# Single and double changes in a minibinder against a DUF488 family protein

The target was a bacterial DUF488 family protein.

Target sequence: MNIQIKRIYTAPSPSDGTRILVDRLWPRGLKKEDAKIDFWAKDVTPSNELRKWYHEDMEHRWDEFQRRYQNELNEHHEQLEQLRGMMEDKKVTLLTAAKNELRNHVIILKQLLEK

Starting minibinder: QELTDDEYQNYLYYQLMKEFADENGGTATFDYDTGTITIPRDTFDDFYEVYYDDNEYLYDLFEESIRLIQ

Folding the sequences together gives this model.
């Protein structure tokens, strides 16, 4: 499986393959036709409840955020299998607007999908 | 019923804001004629705190399309 992560604001490349947005919020300032998004995977993003909890103390809640987000993903099996079906035998790029490239939900999703 | 491209993008933002507001005891409405989102300021500020790191331009870019009420 060949999965990469890019910020949505980085220019699309033909080498990106299937481009999947994994954010609940549409990237501000980017038109739909310019984004070159093949699929908007809103249903595999962290819940509003989890985001509220995490944002109350992001410095100390990253490890538990990872565990809780993994639990949420496991409860959305059908959506995960839909995503895995798009990835079979294809290059895939997961896209996010998140600024923190080391601590974001897409890192966790990629690890789960690679298992 | 037919939205322009800009109004449709605002409608997508409204859908998430309405979901968030509904879960948190707030409210949000959308004007299909102008593409304008109406939402209480404190509800929007809470929403912004939750989604800021996914879109750092959220507050500044929305000021033209969002009507904040008391």
């Amino acid at each position: 499986m060949n999965i990469q992560i890019k910020r949505i604001y980085t220019a699309p490349s033909p080498s990106d393959g299937t481009r999947i947005l994994v954010d609940r919020l549409w990237p501000r300032g980017l038109k739909k036709e310019d984004a070159k998004i093949d699929f908007w995977a809103k249903d595999v993003t962290p819940s509003n409840e989890l985001r509220k909890w995490y944002h109350e103390d992001m410095e100390h809640r990253w490890d538990e955020f990872q565990r809780r987000y993994q639990n949420e993903l496991n409860e959305h099996h059908e959506q995960l299998e839909q995503l895995r079906g798009m990835m079979e035998d294809k290059k895939v790029t997961l896209l996010t607007a998140a600024k923190n490239e080391l601590r974001n939900h897409v890192i966790i999703l990629k690890q789960l999908l690679e298992k | 019923q037919e939205l322009t491209d800009d109004e449709y993008q605002n409608y997508l933002y409204y859908q998430l804001m309405k979901e968030f507001a509904d879960e948190n005891g707030g409210t949000a409405t959308f004007d299909y004629d102008t593409g304008t989102i109406t939402i209480p300021r404190d509800t929007f500020d809470d929403f912004y705190e939750v989604y800021y790191d996914d879109n750092e331009y959220l507050y500044d870019l929305f000021e033209e399309s969002i009507r904040l009420i008391q």

All structures and binding outcomes here came from computation, not from experiments.

## 1. Leu16→Val and Tyr52→Lys

In the binder's first helix, Leu16 rested on target Arg24 and Leu25, while Tyr52 in its second helix had no consistent target contact. The candidate was a far better predicted binder than the starting design and became the parent sequence, which only a higher-scoring candidate could replace.

Val16 kept the same partners, and binder Lys52 found none. Binder Phe47 reached target Leu25, and hydrogen bonds were gained and lost nearby. The smaller valine may have let the binder settle differently, but neither change was tested alone.

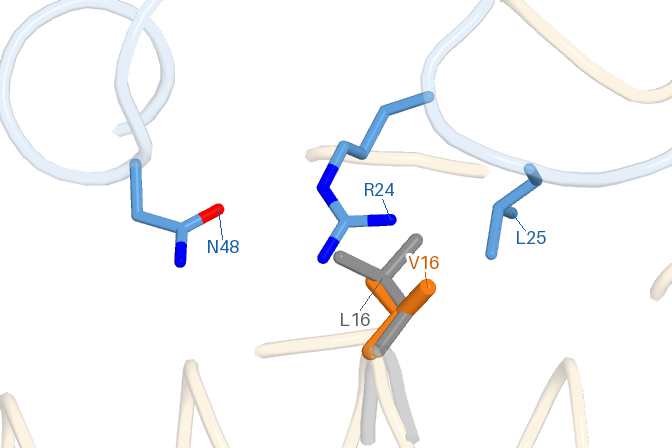
Leu16→Val near target Arg24, Leu25 and Asn48, with the old side chain gray, the new one orange and target residues blue. Dashes in these pictures mark polar contacts in a single prediction; the description keeps to bonds found in a majority of the models.

## 2. Glu19→Ile

Glu19, on the binder's first helix, formed a salt bridge with target Arg24 and a hydrogen bond with Asn48. Predicted affinity was lower with isoleucine, which only grazed target Asn48. A hydrocarbon side chain can make neither polar interaction, which probably explains the loss.

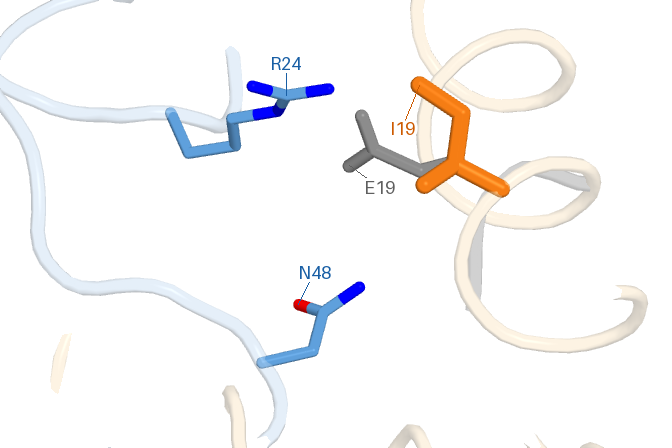
Glu19→Ile beside target Arg24 and Asn48.

## 3. Leu12→Tyr and Glu23→Phe

In the same helix, Leu12 lay against target Trp40, and Glu23 touched and hydrogen-bonded to target Asn48. The pair was predicted to be very damaging. No reliable binding arrangement emerged, so the new contacts were unknown. Either bulky ring might have crowded its site.

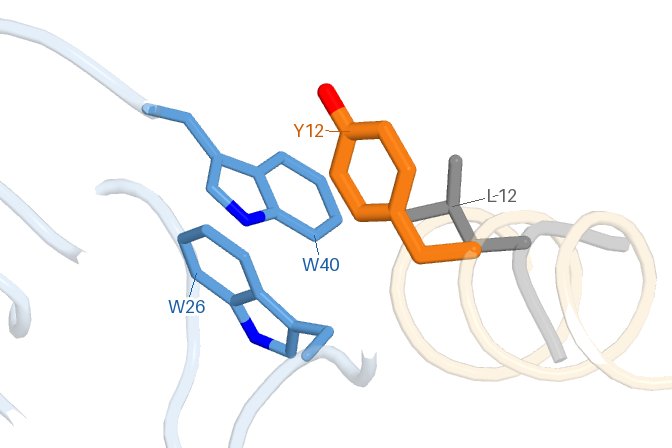
Leu12→Tyr with target Trp26 and Trp40.

## 4. Tyr51→Glu

From the binder's second helix, Tyr51 pressed against target Arg24, Leu25 and Arg51 and hydrogen-bonded to Asn48 and Arg51. This candidate scored far below the parent sequence.

Glu51 still touched target Leu25 and formed a salt bridge with Arg51, but lost Arg24 and Asn48. A charge pair apparently could not replace a ring that spanned two parts of the target.

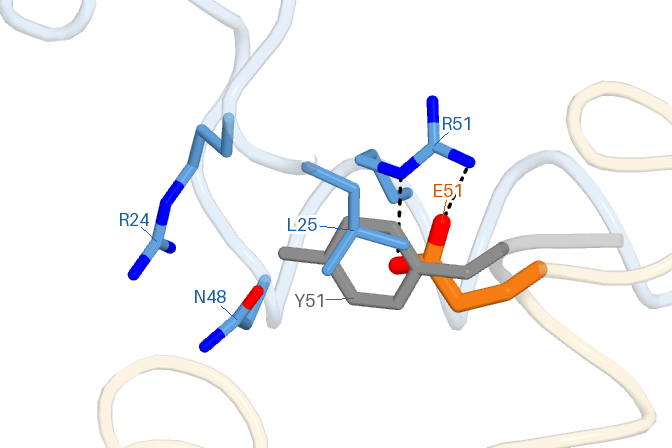
Tyr51→Glu among target Arg24, Leu25, Asn48 and Arg51.

## 5. Asp5→Glu

Asp5, near the start of the binder's first helix, had no lasting contact with the target. The change was predicted to be advantageous and was carried forward.

Glu5 leaned on target Lys31 and hydrogen-bonded to the backbone of Lys32. Since the charge was unchanged, the extra reach of one methylene group was the likely benefit.

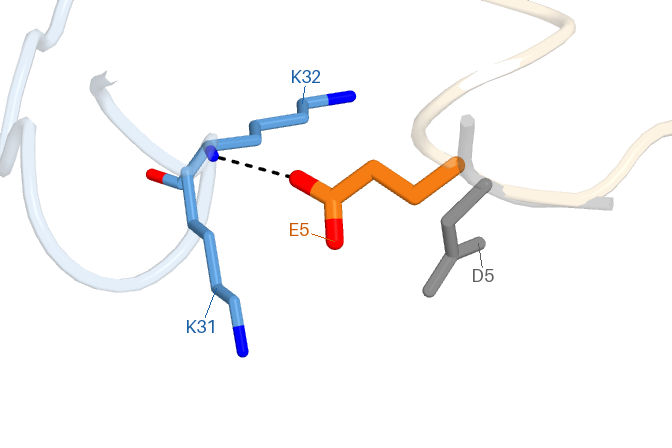
Asp5→Glu next to target Lys31 and Lys32.

## 6. Val16→Pro

Binder Val16 sat within the first helix, against target Arg24 and Leu25. Proline made a much poorer predicted binder.

Those local contacts survived, but binder Glu5 lost target Lys31 and Lys32, and binder Leu12 lost target Trp40. Proline lacks the amide hydrogen that a helix needs, so it probably distorted the helix and displaced its early turns.

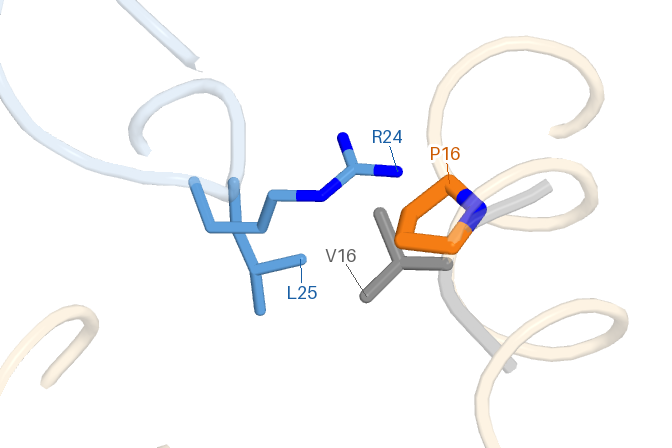
Val16→Pro against target Arg24 and Leu25.

## 7. Tyr13→Phe and Tyr51→Ala

Binder Tyr13, in the first helix, contacted target Leu25, Trp26 and Arg28 and hydrogen-bonded to the backbone of the latter two. Binder Tyr51 linked target Arg24 and Leu25 with Asn48 and Arg51. Predicted affinity was far lower.

The binder could not be placed with confidence. Losing the Tyr51 ring may have been enough, given candidate 4, so the value of the Tyr13 hydroxyl remained unknown.

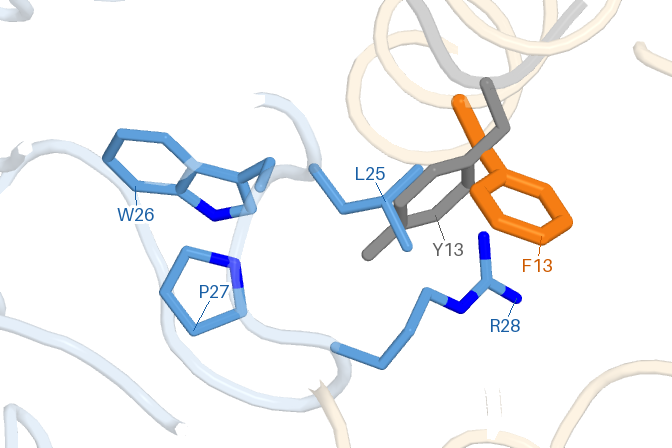
Tyr13→Phe beside target Leu25, Trp26, Pro27 and Arg28.

## 8. Asn55→Ser

Asn55, in the loop after the binder's second helix, hydrogen-bonded to the backbone of target Trp26 and Arg28. Serine was predicted to be tolerated, scoring about level with the parent sequence, and was not kept.

Ser55 only brushed target Leu25, Ala97 and Lys99. New contacts elsewhere, including binder Leu12 against target Trp26, may have offset the missing bonds.

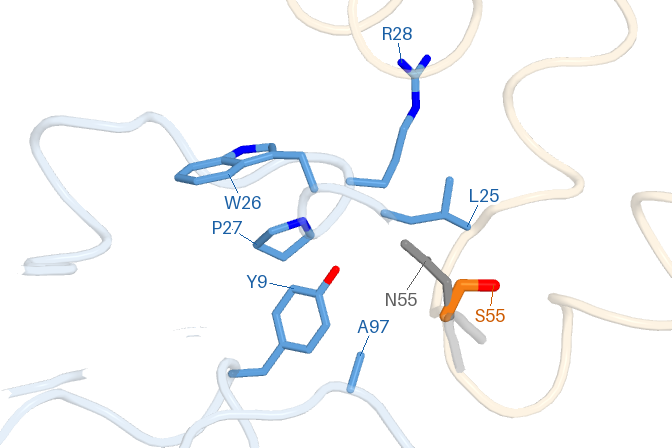
Asn55→Ser near target Leu25, Trp26, Arg28 and Ala97.

## 9. Phe47→Gln and Glu56→Gln

Phe47 in the binder's second helix touched target Leu25, and Glu56 in the following loop formed a salt bridge with target Arg7. Together the changes were predicted to be very harmful, and no dependable complex was modelled. They removed both a hydrophobic ring and a negative charge, and either loss could have been responsible.

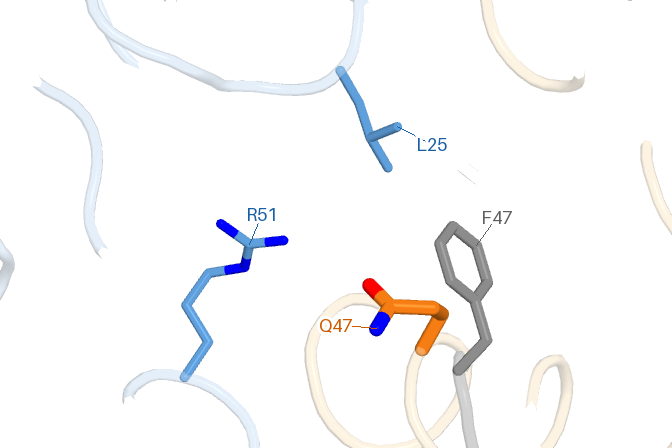
Phe47→Gln with target Leu25 and Arg51.

## 10. Phe62→Glu

Phe62, in the binder's third helix, made no persistent target contact. The candidate scored above the parent sequence and replaced it.

Glu62 had no regular partner either, so its own contacts did not explain the gain. However, binder Asp54, Asn55 and Glu56 gained hydrogen bonds to the backbone of target Ala98, Arg28 and Ala97, respectively. The loop may have settled better, or added negative charge may have suited this arginine- and lysine-rich site.

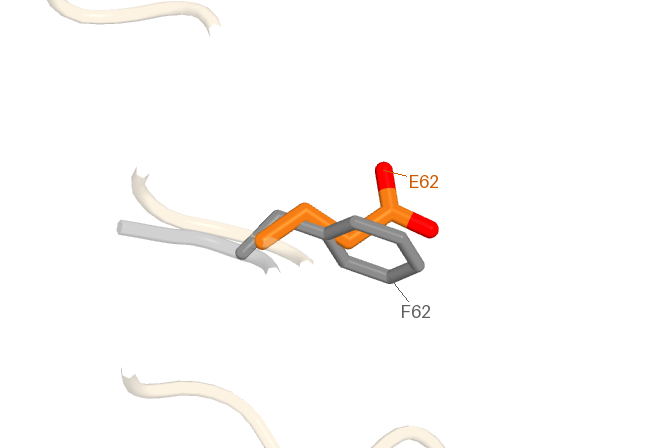
Phe62→Glu, with no target residue near enough to draw.

## 11. Leu58→Tyr

Leu58, also in the third helix, rested on target Leu25. With tyrosine, predicted affinity was much lower.

Tyr58 held no stable target contact, and binder Glu5, Tyr13 and Val50 each lost an interaction. Such scattered losses suggested that the larger ring did not fit and shifted the whole binder.

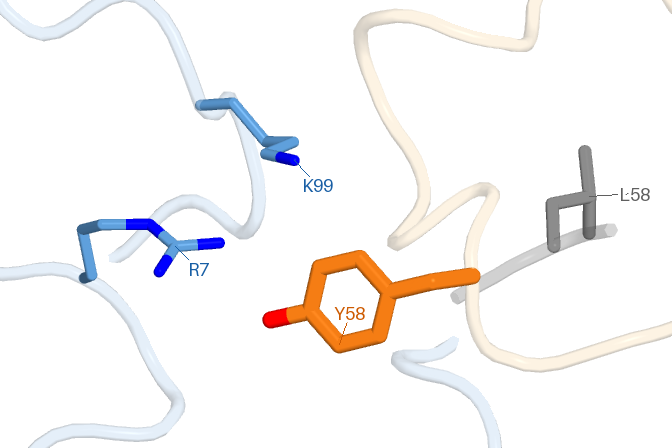
Leu58→Tyr with target Arg7 and Lys99, the old binder overlaid on the new pose.

## 12. Glu56→Val

Binder Glu56 paired with target Arg7, lay against Lys99 and shared a backbone hydrogen bond with Ala97. The change was predicted to be strongly damaging.

Val56 retained only the Lys99 contact, and binder Asp54 lost its backbone bond to target Ala98. The salt bridge probably helped hold this loop against the target.

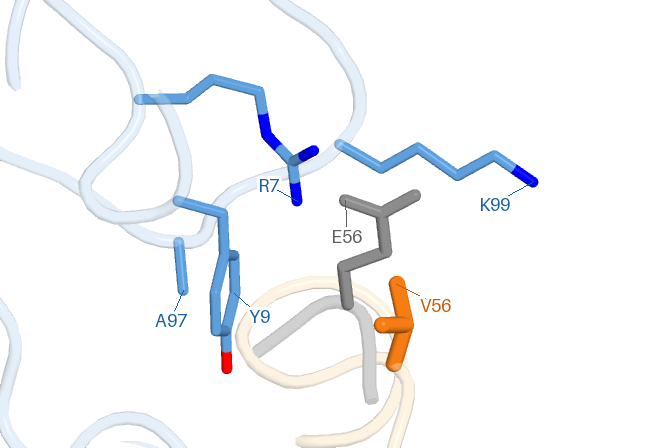
Glu56→Val among target Arg7, Tyr9, Ala97 and Lys99.

## 13. Asn55→Asp

In this parent sequence, binder Asn55 hydrogen-bonded to the backbone of target Trp26 and Arg28. Aspartate gave a poorer predicted binder.

Asp55 kept the Arg28 bond and reached target Tyr9 and Ala97, but lost Trp26, while binder Glu56 lost its bond to Ala97. Unlike asparagine or serine, aspartate is charged and has no side-chain hydrogen-bond donor, which may fit badly beside backbone carbonyls.

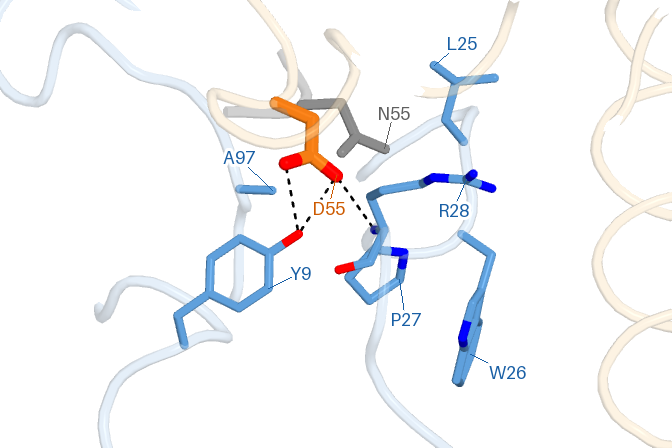
Asn55→Asp near target Tyr9, Trp26, Arg28 and Ala97.

## 14. Glu23→Asp

Binder Glu23, late in the first helix, hydrogen-bonded to target Asn48. Shortening it was predicted to be harmless but brought no gain, so the parent sequence stayed.

The aspartate formed a salt bridge with target Lys52, which lost its hydrogen bond to binder Asn24. The exchange of polar contacts seemed roughly even.

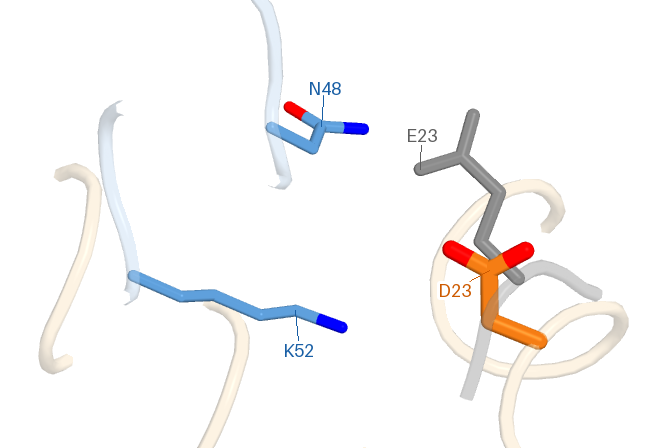
Glu23→Asp beside target Asn48 and Lys52.

## 15. Glu5→Trp

Binder Glu5 touched target Lys31 and hydrogen-bonded to the Lys32 backbone. The tryptophan candidate scored below the parent sequence.

Trp5 lay against target Trp26 and Lys32, but the glutamate's hydrogen bond disappeared, as did bonds from binder Gln9, Asp54 and Glu56 to the target backbone. The new packing apparently did not repay those losses.

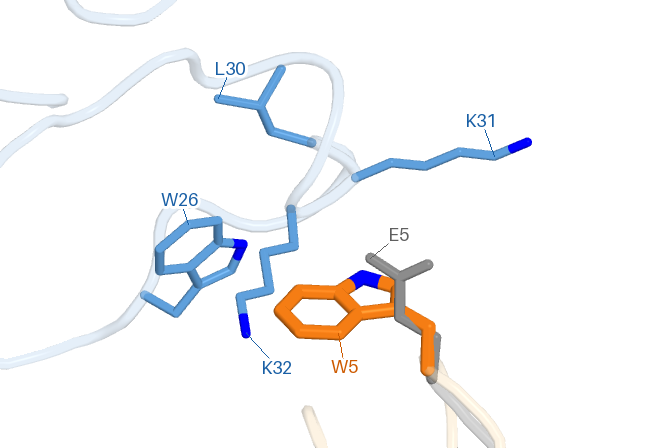
Glu5→Trp with target Trp26, Leu30, Lys31 and Lys32.

## 16. Glu19→Phe

Binder Glu19 formed a salt bridge with target Arg24. Phenylalanine was predicted to be severely harmful, and the binder's placement became uncertain. As with isoleucine, the lost charge pair was a likely cause, perhaps compounded here by the ring's bulk.

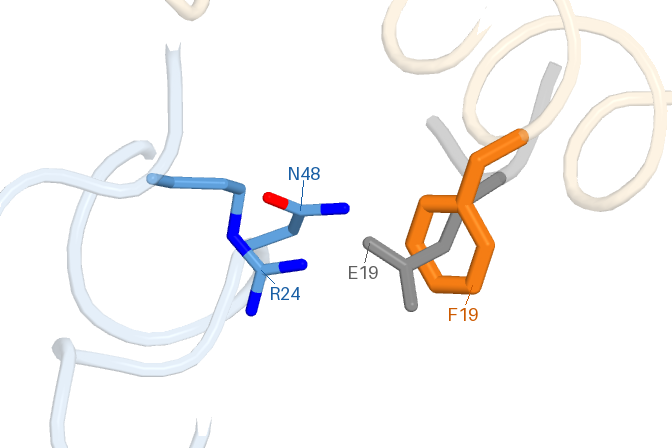
Glu19→Phe near target Arg24 and Asn48.

## 17. Glu5→Trp and Asn24→Asp

At opposite ends of the binder's first helix, Glu5 engaged target Lys31 and Lys32, and Asn24 touched and hydrogen-bonded to target Lys52. Predicted affinity was about unchanged, and neither change was kept.

Trp5 again met target Trp26 and Lys32. Asp24 had no consistent partner, but binder Glu23 and Asp53 gained salt bridges to target Lys52 and Lys99, respectively. Judging from candidate 15, Asp24 seemed to offset the tryptophan's cost, perhaps by restoring the net charge.

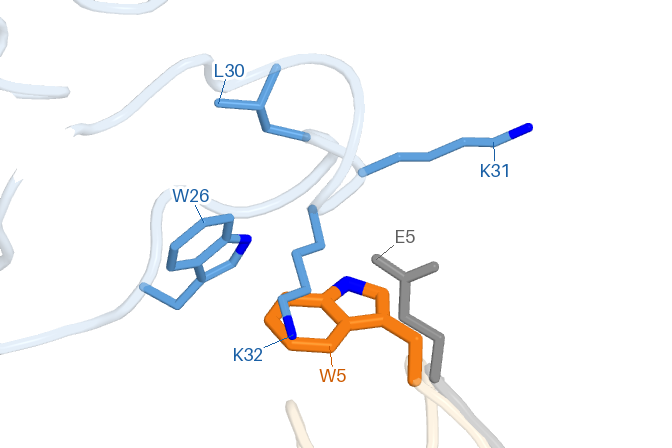
Glu5→Trp in the double change, with target Trp26, Leu30, Lys31 and Lys32.

## 18. Lys52→Arg

The binder's Lys52, in its second helix, had no sustained target contact. Arginine made the design a poorer predicted binder.

Arg52 touched target His55 and hydrogen-bonded to its backbone, but binder Asp53 and Asp54 lost their backbone bonds to target Lys99 and Ala98. The new contact may have pulled this segment out of a more useful position.

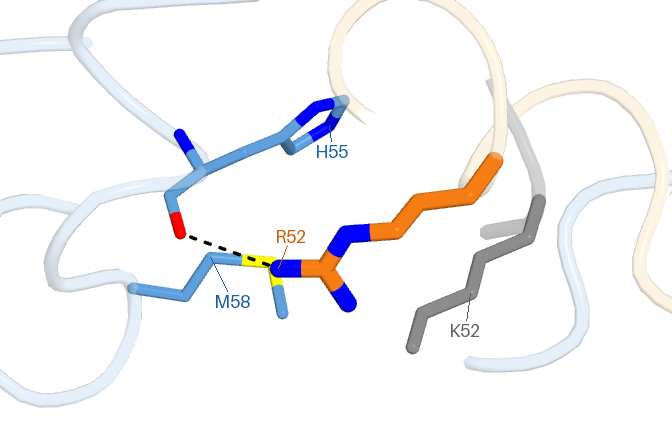
Lys52→Arg next to target His55 and Met58.

## 19. Val50→Tyr

Val50, in the binder's second helix, nestled against target Arg51, Lys52 and His55. The candidate scored far below the parent sequence and gave no trustworthy bound structure. A space that suited valine was probably too tight for tyrosine.

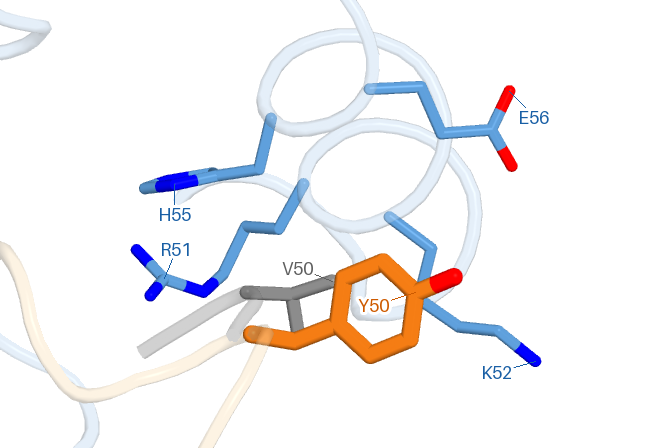
Val50→Tyr against target Arg51, Lys52, His55 and Glu56.

## The best design and what the predictions favored

Candidate 10 was the best overall and a far better predicted binder than the start. It carried Asp5→Glu, Leu16→Val, Tyr52→Lys and Phe62→Glu, and its interface was modelled with confidence.

Final sequence: QELTEDEYQNYLYYQVMKEFADENGGTATFDYDTGTITIPRDTFDDFYEVYKDDNEYLYDLEEESIRLIQ

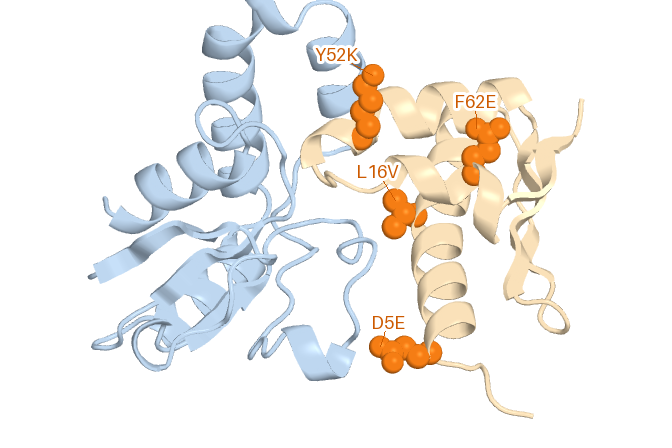
The final complex, with the target pale blue, the binder pale orange and side chains that differ from the start as orange spheres.

The predictions favored a close-fitting hydrophobic cluster around target Leu25, built from binder Tyr13, Val16, Phe47, Tyr51 and Leu58. Beside it, binder Leu12 covered target Trp40, and a compact Val50 met the target helix bearing Arg51. Single changes supported Val16, Val50, Tyr51 and Leu58 over the alternatives tried in their place, whereas Leu12, Tyr13 and Phe47 were changed only in pairs.

Around that cluster, the predictions favored acidic side chains: binder Glu19 for target Arg24, Glu56 for target Arg7, and glutamate at position 5 to reach the backbone of target Lys32. Glu62 appeared to help indirectly. Binder Asp54 also paired with target Arg51, and binder Asp60 and Glu64 with target Arg28, though these were never varied. Aspartate was tolerated at binder position 23, and serine at 55.

The changes to avoid, by these predictions, were proline within the first helix, tyrosine at 50 or 58, hydrophobic replacements for Glu19 or Glu56, and acids at 51 or 55. Large side chains that gained a contact while disturbing hydrogen bonds to the target backbone at Ala97 to Lys99 also tended to lower predicted affinity.